# Side-chain preferences of an antibody Fv designed against a pentanedione isomerase

The target is the enzyme (4S)-4-hydroxy-5-phosphonooxypentane-2,3-dione isomerase. Its site is a mostly helical surface bordered by a strand, where hydrophobic side chains lie among polar and charged ones.

Target sequence: MFAVVVTLNFDPATEDEFMPLMRENVRATFHNEPGCHQFDLCTDPDRPGEVFLYETYEDAAAFQTHLKTPHFLAFDAAVQHLVTGRDVRTFVNVSAHPNPNAATQ

Starting antibody Fv: VH: QVQLVQSGAEVKKPGSSVKVSCKASGYTFNLDEISWVRQAPGQGLEWIGGIITLFENANYNAKFQGRVTITVDKSTTTAYMELSSLRSEDTAVYFCARSPEWILAGSMGVWGQGTTVTVSS VL: DIQMTQSPSSLSASVGDRVTITCKASQSIGKVFAWYQQKPGKAPKFLIYAATNRASGVPDRFSGSGSGTDFTLTISSLQPEDFATYFCQQGLSEPWTFGQGTKLEIK

Co-folded model of the target and the binder:
């Protein structure tokens, strides 16, 4: 499992333009990429103009594939003039702990 | 302040190989793509392949399948392109180019100065 | 592979002219499209990205437009330094492909 942690910044005044594009990227990634296992879009009202993404992929190659998908590249082009900051970290060792109370039987 | 500096011109015989280097300065390798593009005399631009520098696997134009290898050395911030089984039609200027990591993966914002490769008997 | 077709292949113009160069993609590429300027003996220079945005240091006389399959580069008032070859490029689907080039010459 391969994890990707992203913080994106944008001008809060452009939220109505940025957020629909981001939500479509999340939807397209989850529906079109079987190698994407998790894609959480996080926001906080105390930090306007910031989104946090927690993504997991089967492996590093699945994330490489994501970066070359048409839907990601179209998203990237569409938000280019809106993004003011970006931080990306990757993790090759992920210890996932399923909820012990979830129905697995 | 990002610069790409390529190795010098080369004259090669048909059937040999060439390895061109592309040293990046002004940043540490990350999610940006280093692409290799060639231009034959009087011709247009042709993408050979590229590598997202954080990863070790390159992607190639199928036209060059089996003849090209693209690698990076993160410790020296240098990318390499090796083209084997050279033919006279491989005579061209070879450029390396960098895109920002997740923005413009298919775009080439900074270019090296080019390396002339001449293939002749 | 996505093919990029430029028009015209060459163009003669005078300083001060308005010129338009077009590029057509063989399938929709949205806005994942760039223009480059190349002078003889030099590397290409990044000019327009995401179809419409000027790269850093590119003068306001350069503008890009288009989305989908049809793209245009406009130079509103030619300057002597603008005589060069211009290439379009799609970045949606590998292999990345370029148009054949448009050579802009002084009349």
């Amino acid at each position: 499992m391969f994890a990707v942690v992203v913080t994106l910044n944008f001008d809060p005044a452009t939220e109505d333009e940025f957020m629909p594009l981001m939500r479509e990227n999340v939807r397209a990634t989850f529906h079109n990429e079987p190698g994407c296992h998790q894609f959480d879009l996080c926001t906080d009202p105390d930090r306007p103009g910031e989104v946090f993404l927690y993504e997991t992929y089967e492996d590093a190659a699945a994330f490489q594939t994501h970066l070359k998908t048409p839907h990601f590249l179209a998203f990237d082009a569409a938000v280019q003039h809106l993004v003011t900051g970006r931080d990306v970290r990757t993790f090759v060792n992920v210890s996932a702990h399923p909820n012990p109370n979830a129905a697995t039987q | 302040q990002v610069q790409l500096v390529q190795s010098g011109a080369e004259v090669k015989k048909p059937g040999s190989s060439v390895k061109v280097s592309c040293k990046a300065s002004g940043y540490t390798f990350n999610l940006d793509e280093i692409s290799w593009v060639r231009q034959a005399p009087g011709q247009g631009l042709e993408w050979i392949g590229g590598i997202i520098t954080l990863f070790e696997n390159a992607n190639y134009n199928a036209k060059f399948q089996g003849r090209v290898t693209i690698t990076v050395d993160k410790s020296t911030t240098t990318a390499y392109m090796e083209l084997s089984s050279l033919r006279s039609e491989d005579t061209a200027v070879y450029f390396c180019a960098r895109s920002p990591e997740w923005i413009l993966a298919g775009s080439m914002g900074v270019w090296g100065q080019g390396t002339t490769v001449t293939v002749s008997s | 592979d996505i093919q990029m077709t430029q028009s015209p292949s060459s163009l003669s113009a005078s300083v001060g002219d308005r010129v338009t160069i077009t590029c057509k993609a063989s399938q929709s590429i949205g806005k994942v499209f760039a223009w480059y300027q190349q002078k003889p003996g030099k590397a290409p220079k990044f000019l327009i990205y995401a179809a419409t945005n000027r790269a850093s240091g590119v003068p306001d006389r350069f503008s890009g437009s288009g989305s989908g399959t049809d793209f245009t580069l406009t130079i509103s008032s030619l300057q002597p330094e603008d005589f060069a070859t211009y290439f379009c490029q799609q970045g949606l689907s590998e292999p990345w492909t370029f148009g054949q080039g448009t050579k802009l010459e002084i009349k």

Structures and outcomes are computed rather than measured, and show how a structure prediction model rates each variant's interface. Binder residues carry H: or L: for the heavy or light chain, target residues have no prefix, and numbering is sequential along each chain. Each trial mutates the parent sequence, the best design so far, and is compared with it.

In the starting model, CDR-H2 covers the region from Ala60 to Lys68, and CDR-H3 spans Asp76 to Arg86. The light chain lies along Pro70, Ala74, Ala77 and Gln80. Both H:Glu33 and L:Glu94 form salt bridges with Lys68.

(1) H:Phe55Ile + H:Ala105Ile + L:Leu92Phe scores far below the parent sequence. Originally, H:Phe55 rests against Ala60, Phe63, Gln64 and Leu67, H:Ala105 grazes Leu67, Leu73 and Asp76, and L:Leu92 meets Pro70. The variant cannot be placed reliably on the target, so the lost aromatic ring and the added bulk elsewhere both remain possible causes.

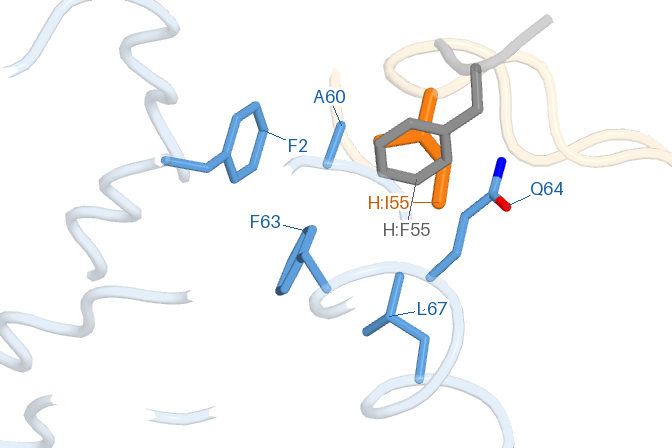
H:Phe55Ile, with the old side chain gray, the new one orange, and target residues Phe2, Ala60, Phe63, Gln64 and Leu67 blue. Throughout, dashed lines are the polar contacts of just the one model drawn; the discussion ignores those that don't recur across predictions.

(2) L:Val32Ile, in CDR-L1, also scores far below the parent sequence. Valine contacts Ala74, while isoleucine reaches both Leu73 and Ala74. These contacts do not explain the drop, although there may be little room for an extra carbon against the helix.

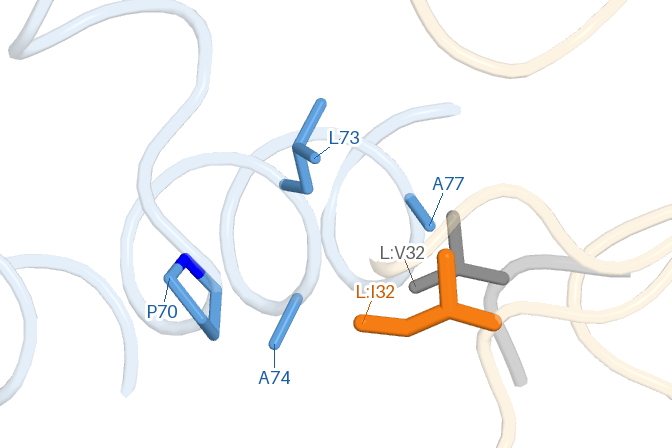
L:Val32Ile beside Pro70, Leu73, Ala74 and Ala77.

(3) With L:Val32Met + L:Trp96Gln, the design falls far below the parent sequence. The mutations lengthen the side chain facing Ala74 and remove the CDR-L3 ring lying against Lys68. No dependable binding geometry emerges, and their effects cannot be separated.

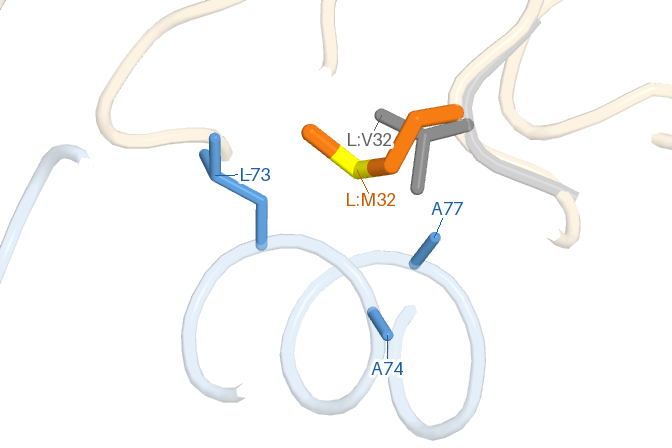
L:Val32Met, overlaid on the earlier pose, near Leu73, Ala74 and Ala77.

(4) L:Val32Trp scores far below the parent sequence. A large indole replaces the small group touching Ala74, and the binder's placement becomes uncertain. All three larger residues tried here accompany large losses, which suggests a size limit.

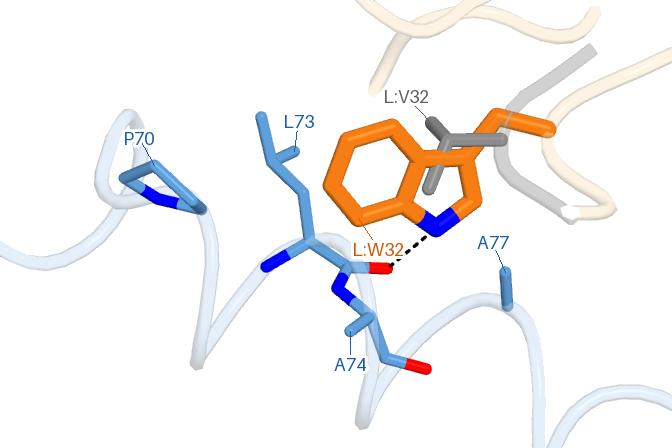
L:Val32Trp with Pro70, Leu73, Ala74 and Ala77.

(5) H:Glu56Gly + H:Trp102Pro + L:Trp96Tyr scores about level with the parent sequence and is not kept. Neither residue at H:56 engages the target consistently. Proline at H:102 only brushes Gln80 and Arg86, whereas tryptophan lies against Val83 and Arg86. L:Tyr96 replaces packing against Lys68 with a hydrogen bond, and L:Val32 loses Ala74. Either the tryptophans are dispensable or gains offset their loss.

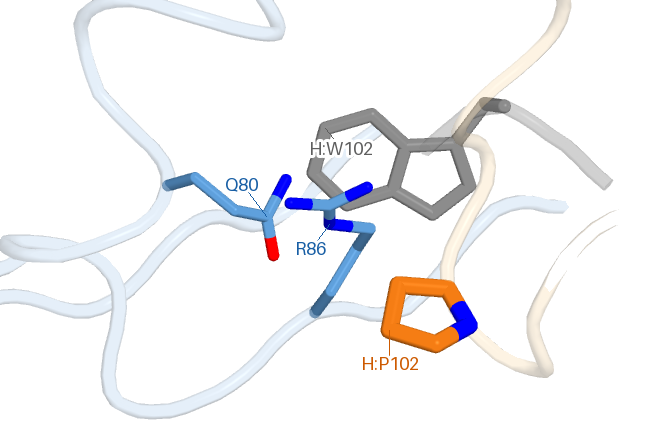
H:Trp102Pro near Gln80 and Arg86, with the old binder overlaid on the new pose.

(6) H:Phe55Tyr puts the design below the parent sequence. The ring keeps Ala60, Phe63 and Gln64, exchanges Leu67 for Phe2, and hydrogen-bonds to Thr90. H:Asn57 also engages Gln64 more fully, and H:Trp102 gains a backbone hydrogen bond to Gln80. The added bonds bring no net benefit, perhaps because burying a hydroxyl in this largely nonpolar patch costs more than they return.

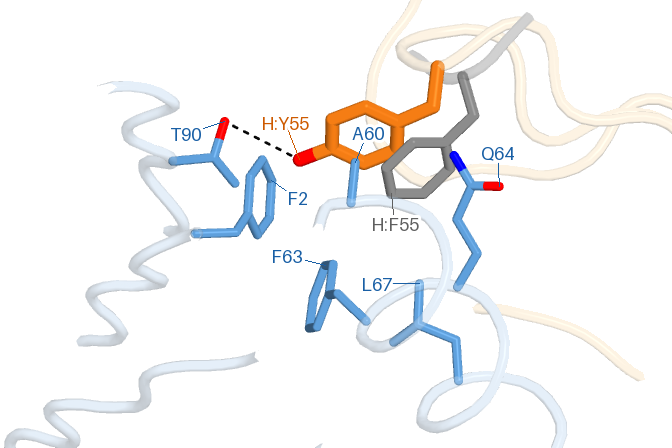
H:Phe55Tyr among Phe2, Ala60, Phe63, Gln64, Leu67 and Thr90.

(7) H:Ile103Gln + L:Trp96Asp scores about the same as the parent sequence, which stays in place. Glutamine retains isoleucine's contact with Gln80 but not Asp76. Aspartate has no lasting partner, despite replacing a neighbor of positively charged Lys68. Elsewhere, H:Leu31 loses Phe63, H:Trp102 loses Arg86 and L:Val32 loses Ala74, so these contacts appear nonessential.

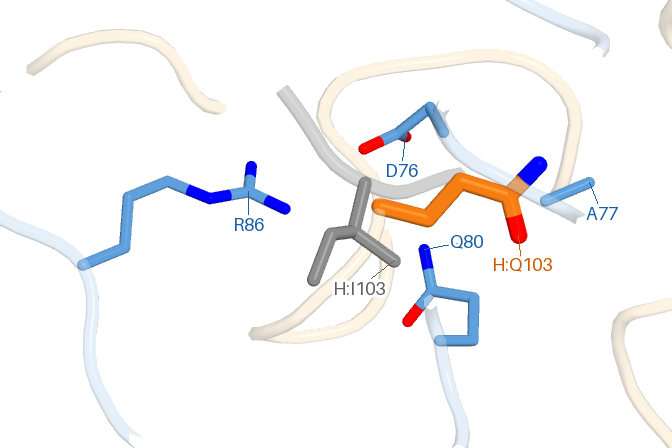
H:Ile103Gln beside Asp76, Ala77, Gln80 and Arg86.

(8) The H:Phe55Asn variant scores far below the parent sequence. A short, polar amide replaces the ring covering Ala60, Phe63, Gln64 and Leu67, and the model finds no convincing arrangement. Together with the tyrosine result, this points to a need for a large, nonpolar side chain.

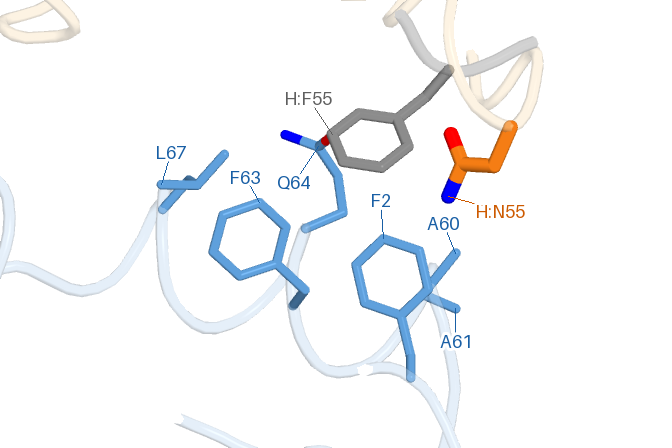
H:Phe55Asn with Phe2, Ala60, Ala61, Phe63, Gln64 and Leu67.

(9) H:Ile103Leu scores above the parent sequence and is carried forward. Both isomers contact Asp76 and Gln80, but the surroundings change: H:Trp102 gains a backbone hydrogen bond to Gln80 and H:Leu104 reaches Leu67, while H:Leu31 loses Phe63. Moving the side chain's branch away from the backbone may let CDR-H3 settle more favorably.

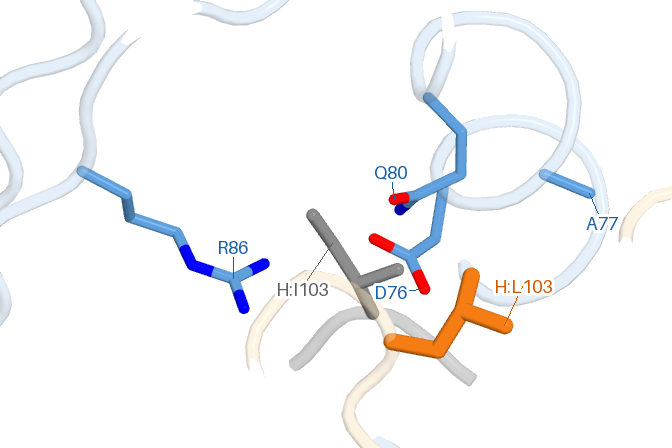
H:Ile103Leu beside Asp76, Ala77, Gln80 and Arg86.

(10) H:Asn57Ser + H:Trp102Tyr + L:Leu92Tyr lands far below the new parent sequence. Serine only skims Gln64, losing asparagine's backbone hydrogen bond. H:Tyr102 touches Gln80 without the former backbone bond, and L:Tyr92 stays on Pro70. H:Leu103 shifts from Gln80 to Arg86, H:Leu104 trades Leu67 and Phe72 for packing against Asp76, and H:Phe55 gains Phe2. The lost bonds and hydrophobic contacts plausibly matter, but no single mutation can be blamed.

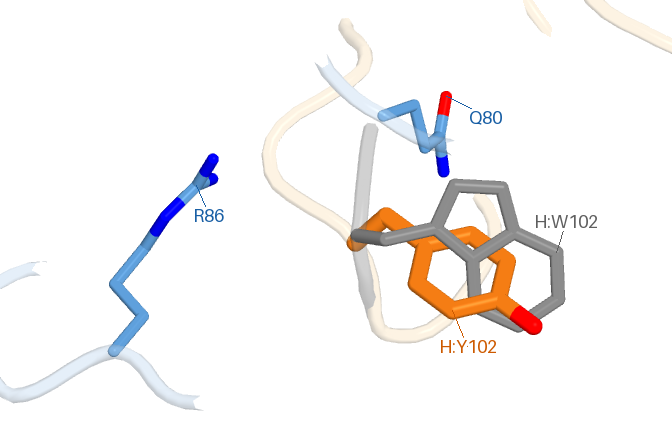
H:Trp102Tyr next to Gln80 and Arg86.

(11) H:Trp102Leu + H:Leu104Phe + L:Leu92Ile scores above the parent sequence, and all three mutations are retained. H:Leu102 rests on Gln80, and the backbone hydrogen bond at this position moves to Arg86. H:Phe104 keeps Leu67, Phe72 and the backbone bond to Asp76, adding packing against Asp76 and Arg86. L:Ile92 reaches Ala74 as well as Pro70, while L:Val32 loses Leu73. The phenyl ring may fill the space between helix and strand better, though this trial does not isolate it.

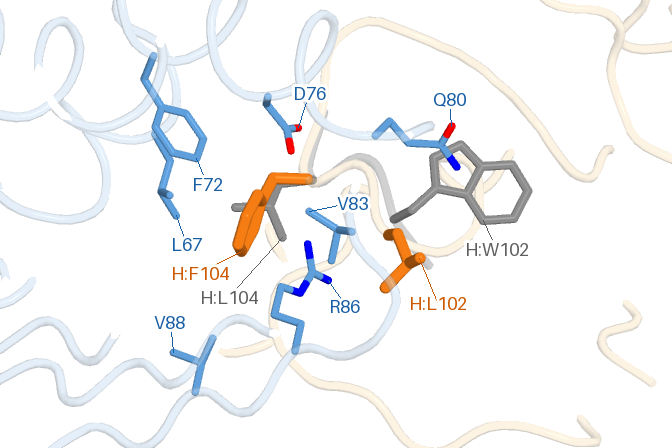
H:Trp102Leu + H:Leu104Phe among Leu67, Phe72, Asp76, Gln80, Val83, Arg86 and Val88.

(12) H:Glu101Asn + L:Ala50Leu + L:Trp96Tyr scores far below the parent sequence. Beforehand, H:Glu101 has no stable partner, L:Ala50 sits against Ala77, and L:Trp96 contacts Lys68 and Leu73. The variant's placement is too uncertain to assign contacts. Because trial 5 tolerates L:Tyr96 in another background, crowding at Ala77 or an altered CDR-H3 seems the likelier cause.

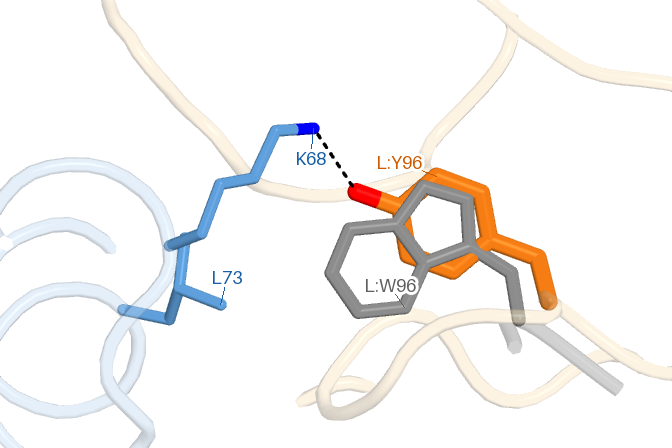
L:Trp96Tyr near Lys68 and Leu73.

(13) With H:Leu54Ile + H:Phe104Tyr + L:Ile92Leu, the design scores below the parent sequence. H:Ile54 gives up a marginal contact with Thr90, while L:Leu92 keeps Pro70 and Ala74. H:Tyr104 preserves Leu67, Phe72, Arg86 and the backbone bond, but no longer packs against Asp76. L:Val32 gains Leu73 and loses Ala77. The hydroxyl may fit poorly, although the other mutations could contribute.

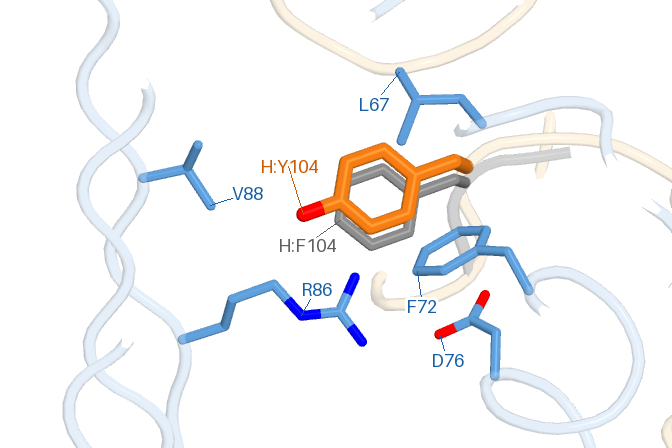
H:Phe104Tyr among Leu67, Phe72, Asp76, Arg86 and Val88.

(14) H:Phe55His + L:Ile92Arg drops the design far below the parent sequence. A polar ring replaces the phenyl on Ala60, Phe63 and Gln64, and a charge replaces the isoleucine on Pro70 and Ala74. No trustworthy complex results. This fits the nonpolar preference at H:55, but arginine may share responsibility.

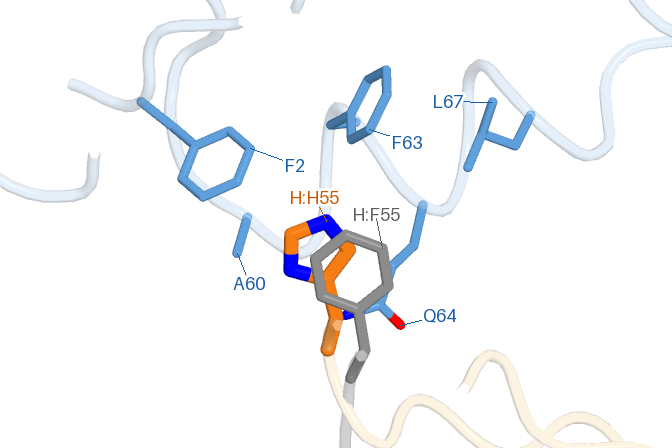
H:Phe55His, overlaid on the earlier pose, near Phe2, Ala60, Phe63, Gln64 and Leu67.

(15) H:Leu54Phe scores roughly on a par with the parent sequence and is not adopted. Leucine hardly reaches Thr90, whereas phenylalanine lies against both Phe2 and Thr90. L:Asn53 also picks up His81. Extra contact in these places appears to add little to predicted binding.

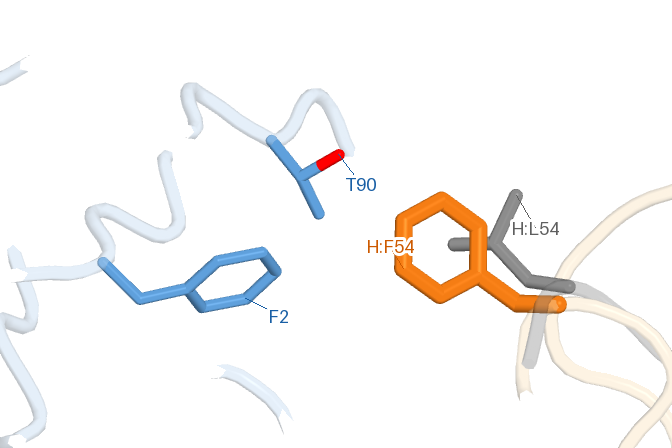
H:Leu54Phe beside Phe2 and Thr90.

(16) H:Phe104Met scores below the parent sequence. The backbone hydrogen bond to Asp76 survives, but packing against Leu67, Phe72, Asp76 and Arg86 disappears. This single mutation isolates the side chain's contribution and suggests that a flexible hydrophobic chain cannot stand in for the flat, rigid ring.

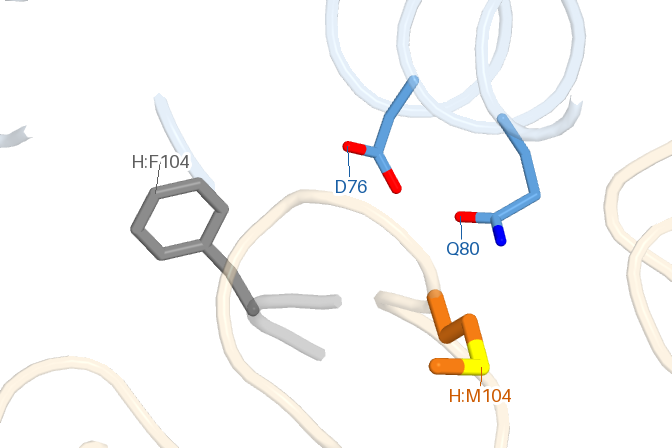
H:Phe104Met near Asp76 and Gln80, with the old binder overlaid on the new pose.

(17) H:Gly109Ala + L:Gly30Tyr scores above the parent sequence and replaces it. Neither glycine has a persistent target contact, nor does H:Ala109, but L:Tyr30 lies against Ala74. Backbone hydrogen bonds form between H:Glu101 and Arg86 and between H:Ala105 and Asp76. H:Ala105 leaves Lys68, and L:Val32 moves from Ala74 and Ala77 to Leu73. Tyrosine may extend coverage of the helix while alanine stiffens CDR-H3, but their shares are unresolved.

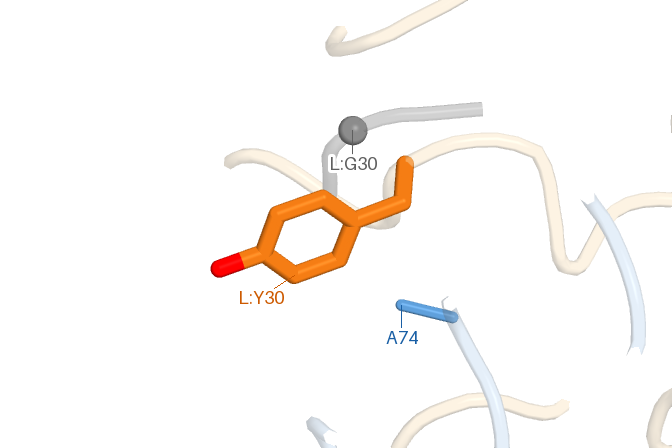
L:Gly30Tyr next to Ala74.

The best design overall comes from trial 17 and carries H:Trp102Leu + H:Ile103Leu + H:Leu104Phe + H:Gly109Ala + L:Gly30Tyr + L:Leu92Ile. It scores far above the starting design, and its interface is predicted with confidence.

Final sequence: VH: QVQLVQSGAEVKKPGSSVKVSCKASGYTFNLDEISWVRQAPGQGLEWIGGIITLFENANYNAKFQGRVTITVDKSTTTAYMELSSLRSEDTAVYFCARSPELLFAGSMAVWGQGTTVTVSS VL: DIQMTQSPSSLSASVGDRVTITCKASQSIYKVFAWYQQKPGKAPKFLIYAATNRASGVPDRFSGSGSGTDFTLTISSLQPEDFATYFCQQGISEPWTFGQGTKLEIK

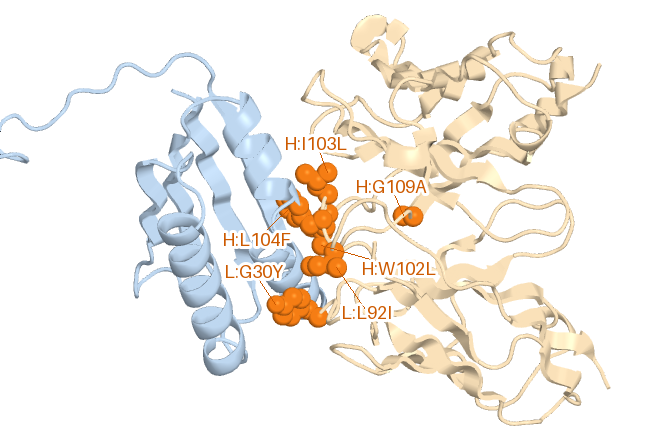
The final complex, with the target pale blue, the binder pale orange and side chains that differ from the start as orange spheres.

Against this target, the predictions favor two phenylalanine anchors: H:55 on Ala60, Phe63, Gln64 and Leu67, and H:104 on Leu67 and Phe72. They also favor leucine at H:103 and, in combination with other mutations, leucine at H:102 and alanine at H:109, giving a CDR-H3 with backbone hydrogen bonds to Asp76 and Arg86. In the preferred light chain, compact L:Val32, L:Ala50 and L:Ile92 follow the helical surface from Pro70 to Gln80, with L:Tyr30 covering Ala74. The salt bridges from H:Glu33 and L:Glu94 to Lys68 and the backbone bond between H:Asn57 and Gln64 remain, although none is tested alone.

The predictions argue against polar groups at H:55, larger residues at L:32 and a flexible chain at H:104. With less certainty, because the mutations come in groups, they also disfavor tyrosine at H:104, bulk at L:50, and aromatic or charged residues at L:92. Overall, they favor well-fitted nonpolar side chains at the anchors over simply adding contacts or hydrogen bonds.